Side-chain preferences of an antibody Fv against a DUF5666 domain

The site on the DUF5666 domain-containing protein from Alphaproteobacteria posed a problem of mixed chemistry. Its strands and loops placed isoleucine, valine, alanine and proline beside arginine, lysine and glutamine. A binder had to cover nonpolar surface while leaving the neighboring charged and polar groups either paired or in water.

Target sequence: MILPRLTLVFGLLAATGAYGHETSGQHGGRVTDAGKFHVELVAKGETVDVFLSDEGQKPVPAAGFKGTAILVVGGKPARVPLEPADGNRLSGKAAVALGDSPKGAVQLTGPDGATASGKFN

Starting antibody Fv: VH: EVQLVQSGAEVKKPGASVKVSCKASGYTYDEGAFHWVRQAPGQGLEWIGGIISIIDFIKYRRKFQGRVTMTADTSTSTVYMELSSLRSEDTAVYYCTRDEYLKYIEFVAYWGQGTLVTVSS VL: DVQVTQSPSSLSASVGDRVTITCRSSQSLYYSDGNYGLSWYLHKPGKAPQLLIYGASNRASGVPDRFSGSGSGTDFTLTISSLQPEDFATYYCLQDYAFRLTFGQGTKVEIK

This is the structural model for those sequences.
């Protein structure tokens, strides 16, 4: 009986998304740690999405969080406020178009008022 | 709760360098931005430069470019400003300040007590 | 670099007077996050500057409500509705644009 191997094949559906110089994320972005959270940054056009997960890589609901992305564009820092969207996503819009992998950071404020920051080099 | 404590007064000769320290308490180095501001006798406030620590972003006022270096020591929560090739015009009170650049809603600056640097010709 | 012109450079006033100080920037101070990068400070000799107004119009914690800020774009105003004895000081506007700070030259408010 090969049922144990079929179970292992199901485990191969783990999301990947390695691009460039950061740990790959499930949404094609770059992943870093922000305190006890993993944060995945996806910058596309003027849109900034940040996806939250816990240390076990389970999605964390974005409701009750706020955030700020600080992204360097053309040698200048751009602040992008991040608000809860659907699921584990925080989202915001920059005033300028962003590159695919902007250098910067994300700071989160959780529902309890605690803050955490993650770097993207 | 947030405090910035600067090093003591300095007397220097023209052509020397000075390094002023600013020790922060009540927050971490990588959660905000630091600036250096000076006031010469009978003059207004003048910005020297600043750092956004989380993204290693440093900016100097153009007139100080090449004479000023800002550095930090995370292990002691201390920011430094070094000004070289001192002139009598550099006699001033030097302030460090912290802004909450990464916070979205409130911008609050904390100021050190000031450091008198005297350059006697 | 951004130029910031503060007006007047000095003024004489009496306790109870309404005082208005203006700050004009060579560039718009509107940021992409919807905040204005203009703040107002009070400075007395021997003391560090004290934040009064941030984001053009928001009073800092503990600042009396006789202080108000207004303006947008390039033109900003600090108003003291009824001057008190402790308000005799030098006032500075501060513009933050692209992480560069520019102070106005200051306005010294003196007792008449």
């Amino acid at each position: 009986m090969i049922l144990p191997r079929l179970t292992l094949v199901f485990g191969l559906l783990a999301a990947t998304g390695a691009y460039g110089h950061e740990t790959s994320g499930q949404h094609g972005g770059r992943v870093t740690d922000a305190g006890k959270f993993h944060v995945e940054l996806v910058a596309k056009g003027e849109t900034v999405d940040v996806f939250l997960s816990d240390e076990g890589q389970k999605p964390v609901p974005a409701a009750g969080f706020k955030g700020t992305a600080i992204l360097v564009v053309g040698g200048k820092p751009a602040r992008v406020p991040l608000e809860p969207a659907d699921g584990n996503r925080l989202s915001g819009k920059a005033a300028v178009a962003l590159g695919d992998s902007p250098k910067g950071a994300v700071q989160l404020t959780g529902p309890d008022g605690a803050t955490a920051s993650g770097k993207f080099n | 709760e947030v405090q910035l404590v600067q090093s003591g007064a300095e007397v220097k000769k023209p052509g020397a360098s000075v390094k002023v320290s600013c020790k922060a308490s009540g927050y971490t180095y990588d959660e905000g931005a630091f600036h250096w501001v000076r006031q010469a006798p009978g003059q207004g406030l003048e910005w020297i430069g600043g750092i956004i620590s989380i993204i290693d972003f440093i900016k100097y006022r153009r007139k100080f470019q090449g004479r000023v270096t800002m550095t930090a020591d995370t292990s002691t929560s201390t920011v430094y400003m070094e000004l070289s090739s001192l002139r009598s015009e550099d006699t001033a009170v030097y302030y460090c300040t912290r802004d909450e650049y990464l916070k979205y809603i409130e911008f609050v600056a904390y100021w050190g007590q000031g450091t008198l640097v005297t350059v006697s010709s | 670099d951004v130029q910031v012109t503060q007006s007047p450079s000095s003024l004489s006033a009496s306790v109870g007077d309404r005082v208005t100080i203006t700050c004009r920037s060579s560039q718009s101070l509107y940021y992409s996050d919807g905040n204005y990068g203009l703040s107002w400070y009070l400075h007395k000799p021997g003391k560090a500057p004290q934040l009064l107004i941030y984001g053009a119009s928001n009073r800092a914690s503990g600042v009396p409500d006789r202080f108000s800020g207004s303006g947008s774009g390039t033109d900003f105003t600090l108003t003291i509705s009824s001057l008190q004895p402790e308000d005799f000081a030098t006032y500075y506007c501060l513009q933050d644009y692209a992480f560069r700070l520019t102070f106005g030259q200051g306005t010294k408010v003196e007792i008449k």

The structures were computed rather than measured, and every effect on binding should be read as a prediction drawn from them. Antibody residues carry the prefix H: (heavy chain) or L: (light chain) and are numbered sequentially along each chain; target residues have no prefix. Each candidate carried one edit to the best design so far, called the template.

At the outset, heavy-chain loop CDR-H2 lay against Val72, Pro77, Ala105 and their neighbors, while CDR-H3 met Ile70 and Arg79. The light chain touched Lys76, Pro77 and Pro81.

1. The first candidate changed H:Glu31 to Thr in CDR-H1, where the glutamate had only grazed Gln107 and Thr115. The edit was predicted to boost binding, and this candidate became the template. In a shifted pose, the threonine packed against Thr68 and Ile70 and made a backbone hydrogen bond to Arg79, while H:Asp30 settled against Gln107 and H:Ile52 against Ile70. A short, branched side chain probably suited this partly nonpolar patch better than a long, charged one.

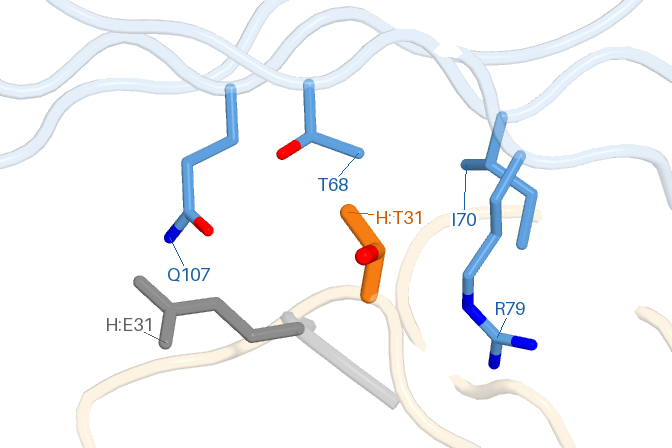
H:Glu31 to Thr is shown near Thr68, Ile70, Arg79 and Gln107, with the old binder laid onto the new pose, the old side chain gray, the new one orange and target residues blue. In every panel, a dashed line is a polar contact in that particular model; the text counts only contacts that most of the models share.

2. In CDR-H2, the edit H:Ile55 to Val shortened a side chain that rested on Ile70, Gly104 and Ala105. It was predicted to be neutral, and the template was unchanged. Valine lay against Val72 and Gly104 and formed a backbone hydrogen bond to Lys103. CDR-H1 gained hydrogen bonds, but H:Asp99 lost its salt bridge with Arg79, so gains and losses may have balanced.

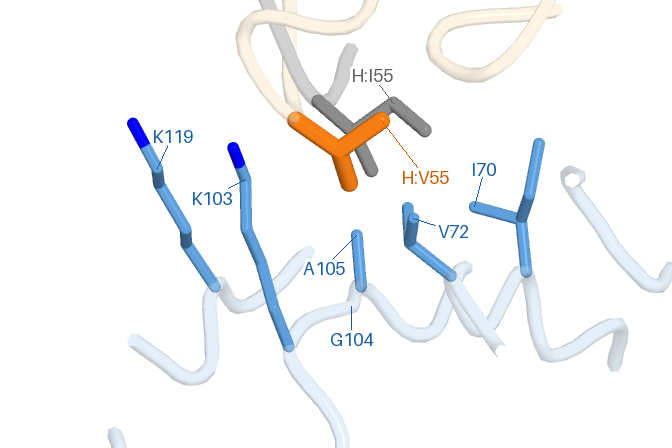
H:Ile55 to Val is shown with Ile70, Val72, Lys103, Gly104 and Ala105.

3. H:Glu106, in CDR-H3, both packed against Arg79 and formed a salt bridge with it. Changing H:Glu106 to Asp was predicted to be harmless but brought no gain, and it was not kept. Aspartate preserved the salt bridge without the packing, and H:Thr31 gained a hydrogen bond to Arg79. In this pose, the length of the acidic side chain seemed to matter little.

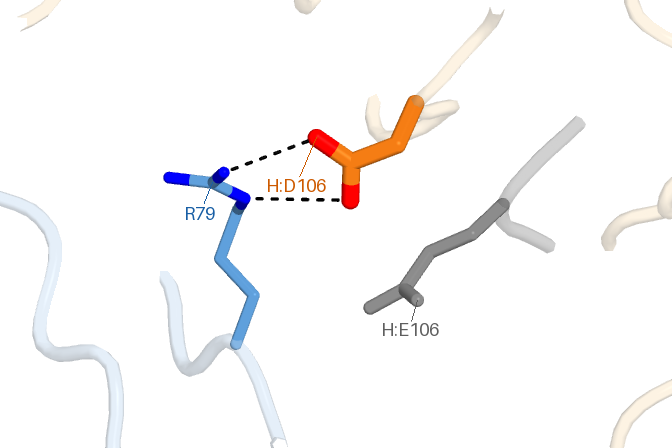
H:Glu106 to Asp is shown beside Arg79.

4. The edit H:Ile55 to Thr placed a hydroxyl group where isoleucine touched Ile70, Gly104 and Ala105. It was computed to be unfavorable, so isoleucine stayed. Threonine reached the same residues, and H:Thr31 gained packing against Gln107. The H:Asp99 salt bridge was lost, but that had also happened with the tolerated valine. Because valine and threonine are similar in shape, the likelier cost was a polar group on a nonpolar surface.

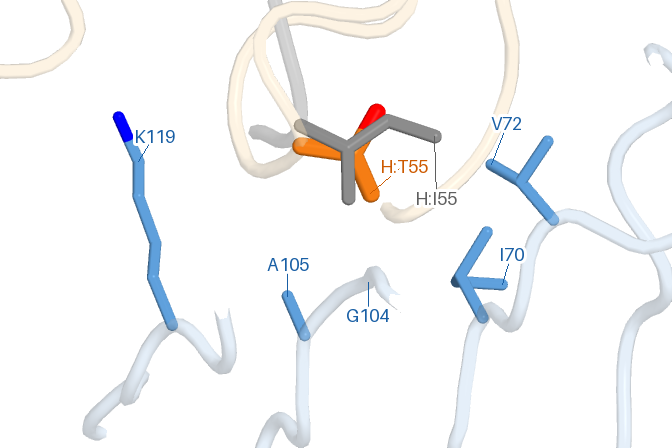
H:Ile55 to Thr appears among Ile70, Val72, Gly104 and Ala105.

5. This candidate changed H:Gly32 to Phe at a CDR-H1 position that had only brushed Arg79. The edit was predicted to be neutral and was not carried forward. The ring found no lasting partner on the target, and the contacts of H:Asp30 with Gln107, H:Ile52 with Ile70 and H:Asp99 with Arg79 were lost. Why these losses carried no evident cost was unclear.

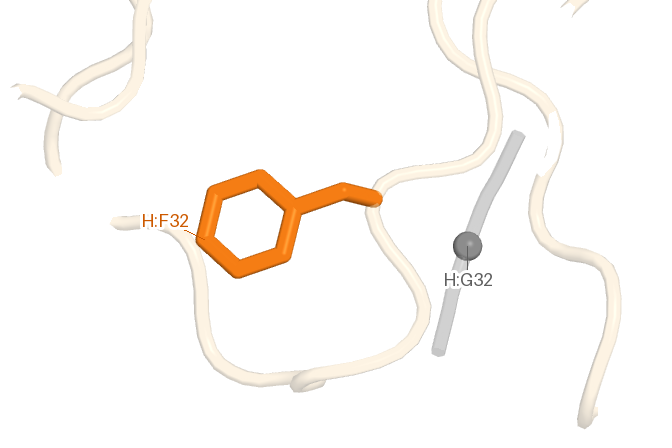
H:Gly32 to Phe is shown with the old binder laid onto the new pose and no target residue close enough to draw.

6. Changing H:Asp56 to Ile removed the CDR-H2 carboxylate that paired with Lys119. Binding was predicted to stay about the same, and the template kept its aspartate. Isoleucine made no persistent target contact; H:Thr28 gained a backbone hydrogen bond to Gln107, and H:Asp99 lost its salt bridge. The Lys119 pair probably contributed little, as is common when water competes for both charges.

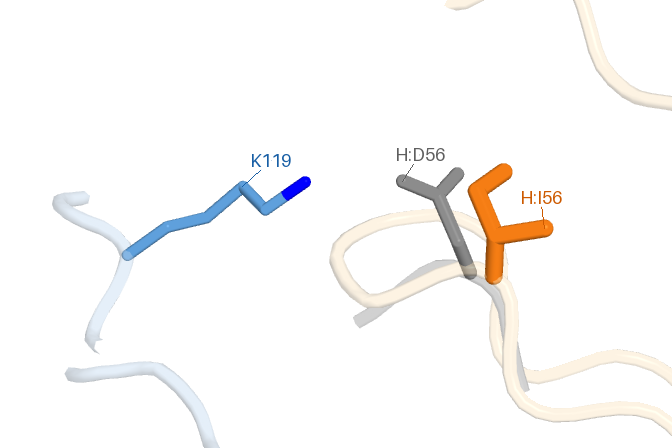
H:Asp56 to Ile is shown beside Lys119.

7. In the same loop, H:Ile54 to Trp enlarged a side chain that sat against Ala105 and Ser117. The edit was predicted to diminish binding and was discarded. Tryptophan retained those partners and also reached Ile70, Val106 and Gln107, while H:Asp30 lost its packing against Gln107. The bulky indole may have crowded CDR-H1, so that wider contact did not amount to a better fit.

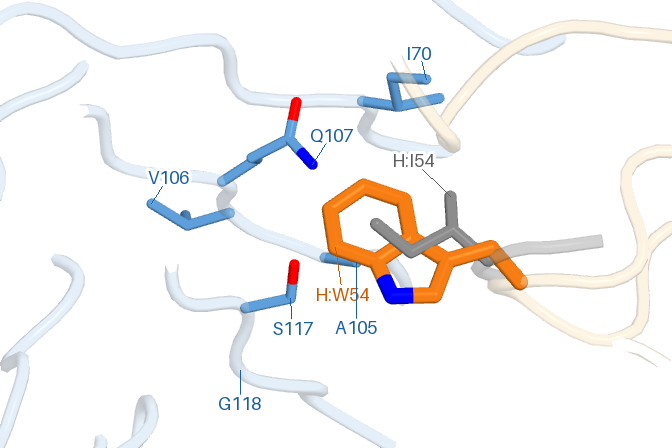
H:Ile54 to Trp appears with Ile70, Ala105, Val106, Gln107 and Ser117.

8. The ring of H:Phe57, also in CDR-H2, covered Val72, Gly75 and Pro77. Changing H:Phe57 to Arg was predicted to be strongly deleterious, and the template stood. Arginine hydrogen-bonded to the Gly75 backbone but reproduced none of the packing. Contacts of L:Phe99 with Pro77 and H:Asp30 with Gln107 also disappeared. A flexible, charged side chain was apparently a poor substitute for a flat hydrophobic face here.

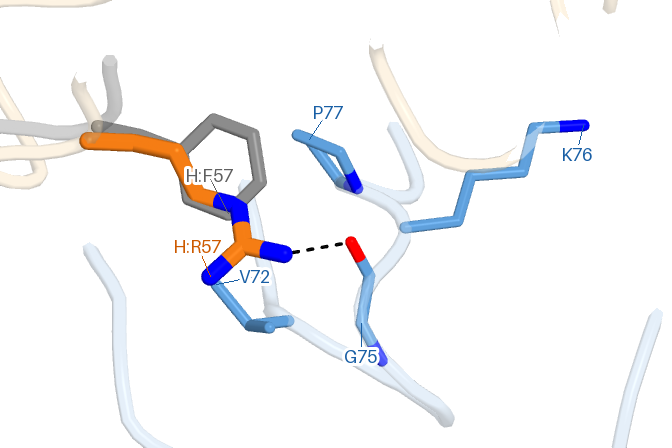
H:Phe57 to Arg is shown with Val72, Gly75, Lys76 and Pro77.

9. The edit H:Tyr104 to Thr replaced a CDR-H3 ring that had no stable contact with the target in this template. It was predicted to be neutral and was not adopted. Threonine only skimmed Ala95, and H:Glu106 stopped packing against Arg79. There was probably little to lose at this position in the pose then held.

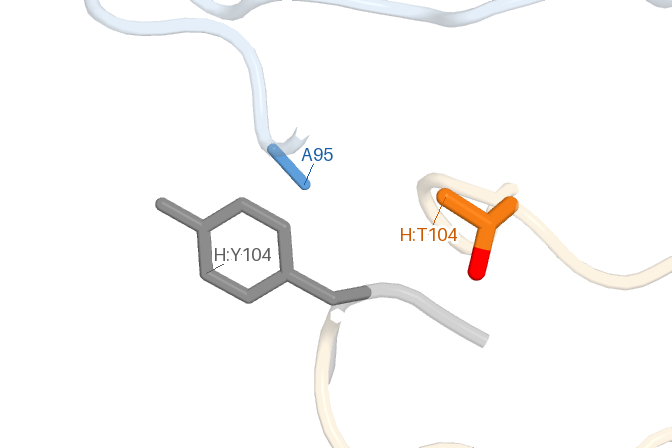
H:Tyr104 to Thr is shown near Ala95, with the old binder laid onto the new pose.

10. In CDR-L3, L:Phe99 to Leu exchanged a ring lying against Pro77 for a smaller aliphatic group. This edit was predicted to be beneficial and joined H:Thr31 in the template. Leucine itself had no consistent target contact, but H:Ile55 now reached Pro77 and L:Tyr97 packed against Lys76. The benefit may therefore have been indirect, with reduced bulk letting other residues settle against the target.

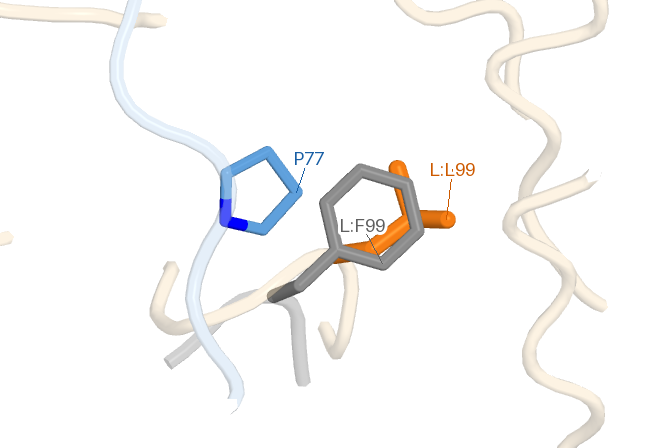
L:Phe99 to Leu is shown beside Pro77.

11. Changing H:Phe57 to Tyr added a hydroxyl to the ring, which in the new template rested on Pro77. The edit was predicted to be harmful, and phenylalanine was retained. Tyrosine contacted Gly75, Lys76 and Pro77 and hydrogen-bonded to the Gly75 backbone. CDR-H1 gained hydrogen bonds too, but H:Thr31 lost its packing against Thr68, as did H:Ile55 against Pro77. As with arginine, a polar group here seemed to gain hydrogen bonding at the expense of more useful packing.

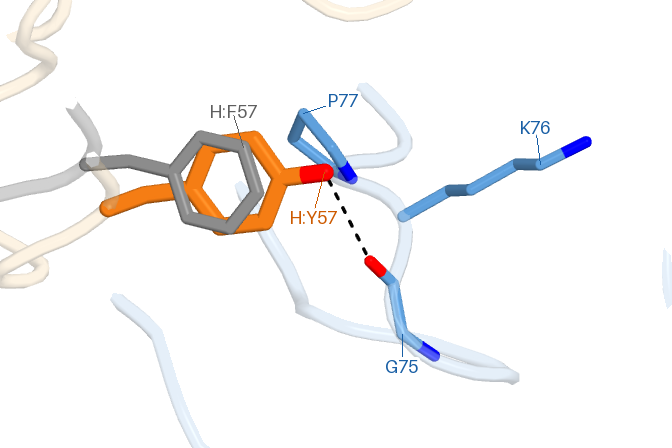
H:Phe57 to Tyr appears with Gly75, Lys76 and Pro77.

12. L:Asp33, in CDR-L1, made only glancing contact with Lys76, Ala95 and Val96. The edit L:Asp33 to Ser was computed to be unfavorable and was set aside. Serine did not engage the target, and although H:Asp30 gained a hydrogen bond to Ser117, packing was lost between H:Thr31 and Thr68, H:Ile55 and Pro77, and L:Tyr97 and Lys76. A negative charge near Lys76 may have helped to orient the antibody.

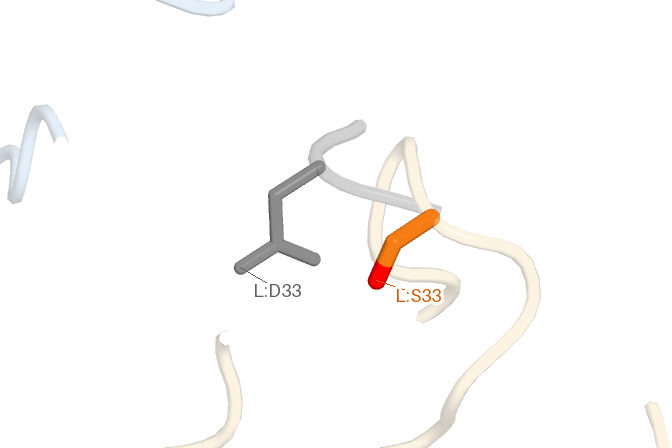
L:Asp33 to Ser is shown with the old binder laid onto the new pose and no target residue near enough to draw.

13. This candidate changed H:Asp30 to Thr in CDR-H1, where aspartate held Gln107 through packing and both backbone and side-chain hydrogen bonds. The edit was predicted to be neutral, leaving the template as it was. Threonine kept a hydrogen bond to Gln107 and H:Thr31 took over the packing, while H:Ile52 lost touch with Ile70. Hydrogen bonding without a charge appeared sufficient here.

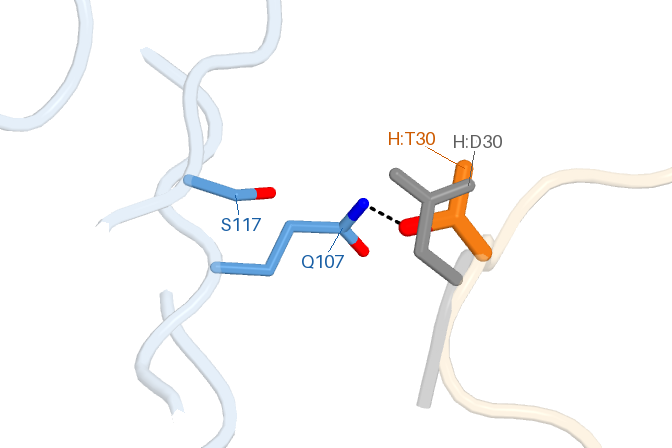
H:Asp30 to Thr is shown with Gln107 and Ser117.

14. The edit H:Ile52 to Val removed one carbon from a CDR-H2 side chain that spanned Ile70 and Pro77. It was predicted to diminish binding and was not kept. Valine scarcely reached Pro77 and Arg79, although H:Tyr29 gained a hydrogen bond to Arg79. The full length of isoleucine was probably needed to fill this nonpolar space.

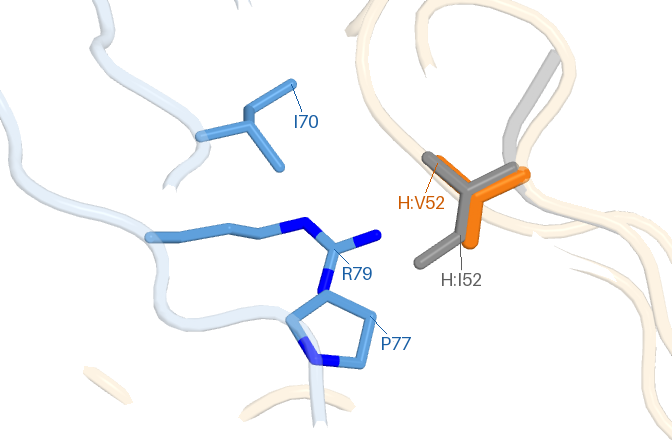
H:Ile52 to Val appears with Ile70, Pro77 and Arg79.

15. Changing H:Gly32 to Tyr put a phenol ring where glycine lightly touched Arg79. The edit was predicted to be helpful and entered the template. The pose shifted, with tyrosine lying against Arg79, H:Thr31 against Gln107 and H:Ile54 against Ile70. H:Glu100 gained a backbone hydrogen bond to Arg79 as H:Thr31 lost its own, and H:Asp30 gave up part of its contact with Gln107. Aromatic rings pair well with arginine, which may explain the gain. Phenylalanine had not made this contact, but it was tried before L:Leu99 was present, so either the hydroxyl or the changed template could have made the difference.

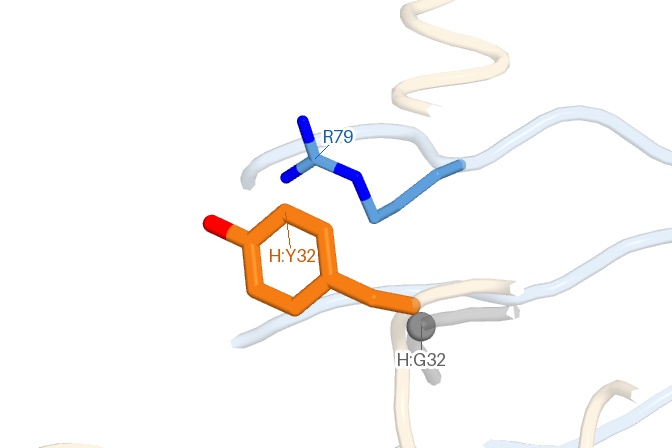
H:Gly32 to Tyr is shown beside Arg79.

The best design overall combined H:Glu31 to Thr, L:Phe99 to Leu and H:Gly32 to Tyr. It was computed to be far more favorable than the starting antibody, and its interface was modeled with confidence.

Final design: VH: EVQLVQSGAEVKKPGASVKVSCKASGYTYDTYAFHWVRQAPGQGLEWIGGIISIIDFIKYRRKFQGRVTMTADTSTSTVYMELSSLRSEDTAVYYCTRDEYLKYIEFVAYWGQGTLVTVSS VL: DVQVTQSPSSLSASVGDRVTITCRSSQSLYYSDGNYGLSWYLHKPGKAPQLLIYGASNRASGVPDRFSGSGSGTDFTLTISSLQPEDFATYYCLQDYALRLTFGQGTKVEIK

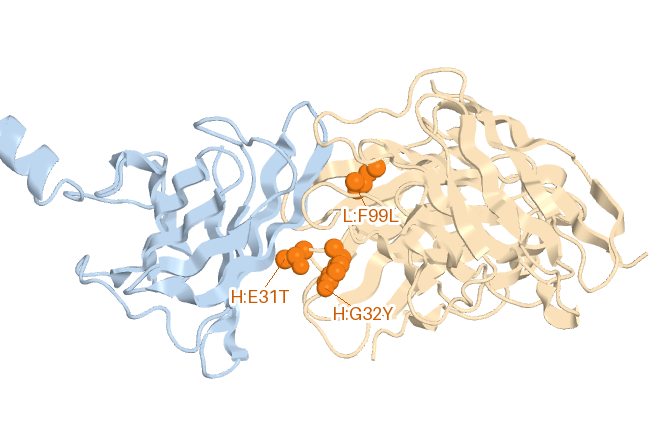
The whole final complex is shown with the target pale blue, the binder pale orange and the side chains that differ from the start as orange spheres.

Taken together, the predictions favored closely fitted hydrophobic cover over Ile70, Val72, Pro77 and Ala105. CDR-H2 supplied much of it, with isoleucine at H:52 and H:54, isoleucine or valine at H:55, and phenylalanine at H:57. Beside this patch they favored a compact threonine at H:31, tyrosine at H:32 against Arg79, and a hydrogen-bonding partner for Gln107 at H:30. In the light chain they favored aspartate at L:33 and leucine at L:99, which touched Ala95 and Pro77, respectively, in the final model.

CDR-H3 also carried much of the final interface. H:Tyr101 and H:Lys103 hydrogen-bonded to the target backbone and H:Glu100 formed a salt bridge with Arg79, but none was edited, so their side-chain requirements remained untested. Edits at H:56, H:104 and H:106 were tolerated, although in an earlier pose.

The predictions argued against polar groups at H:55 and H:57, above all arginine at H:57, and against tryptophan at H:54, a shorter side chain at H:52 or removal of the charge at L:33. On this surface, they generally favored preserving well-fitted packing over exchanging it for additional hydrogen bonds.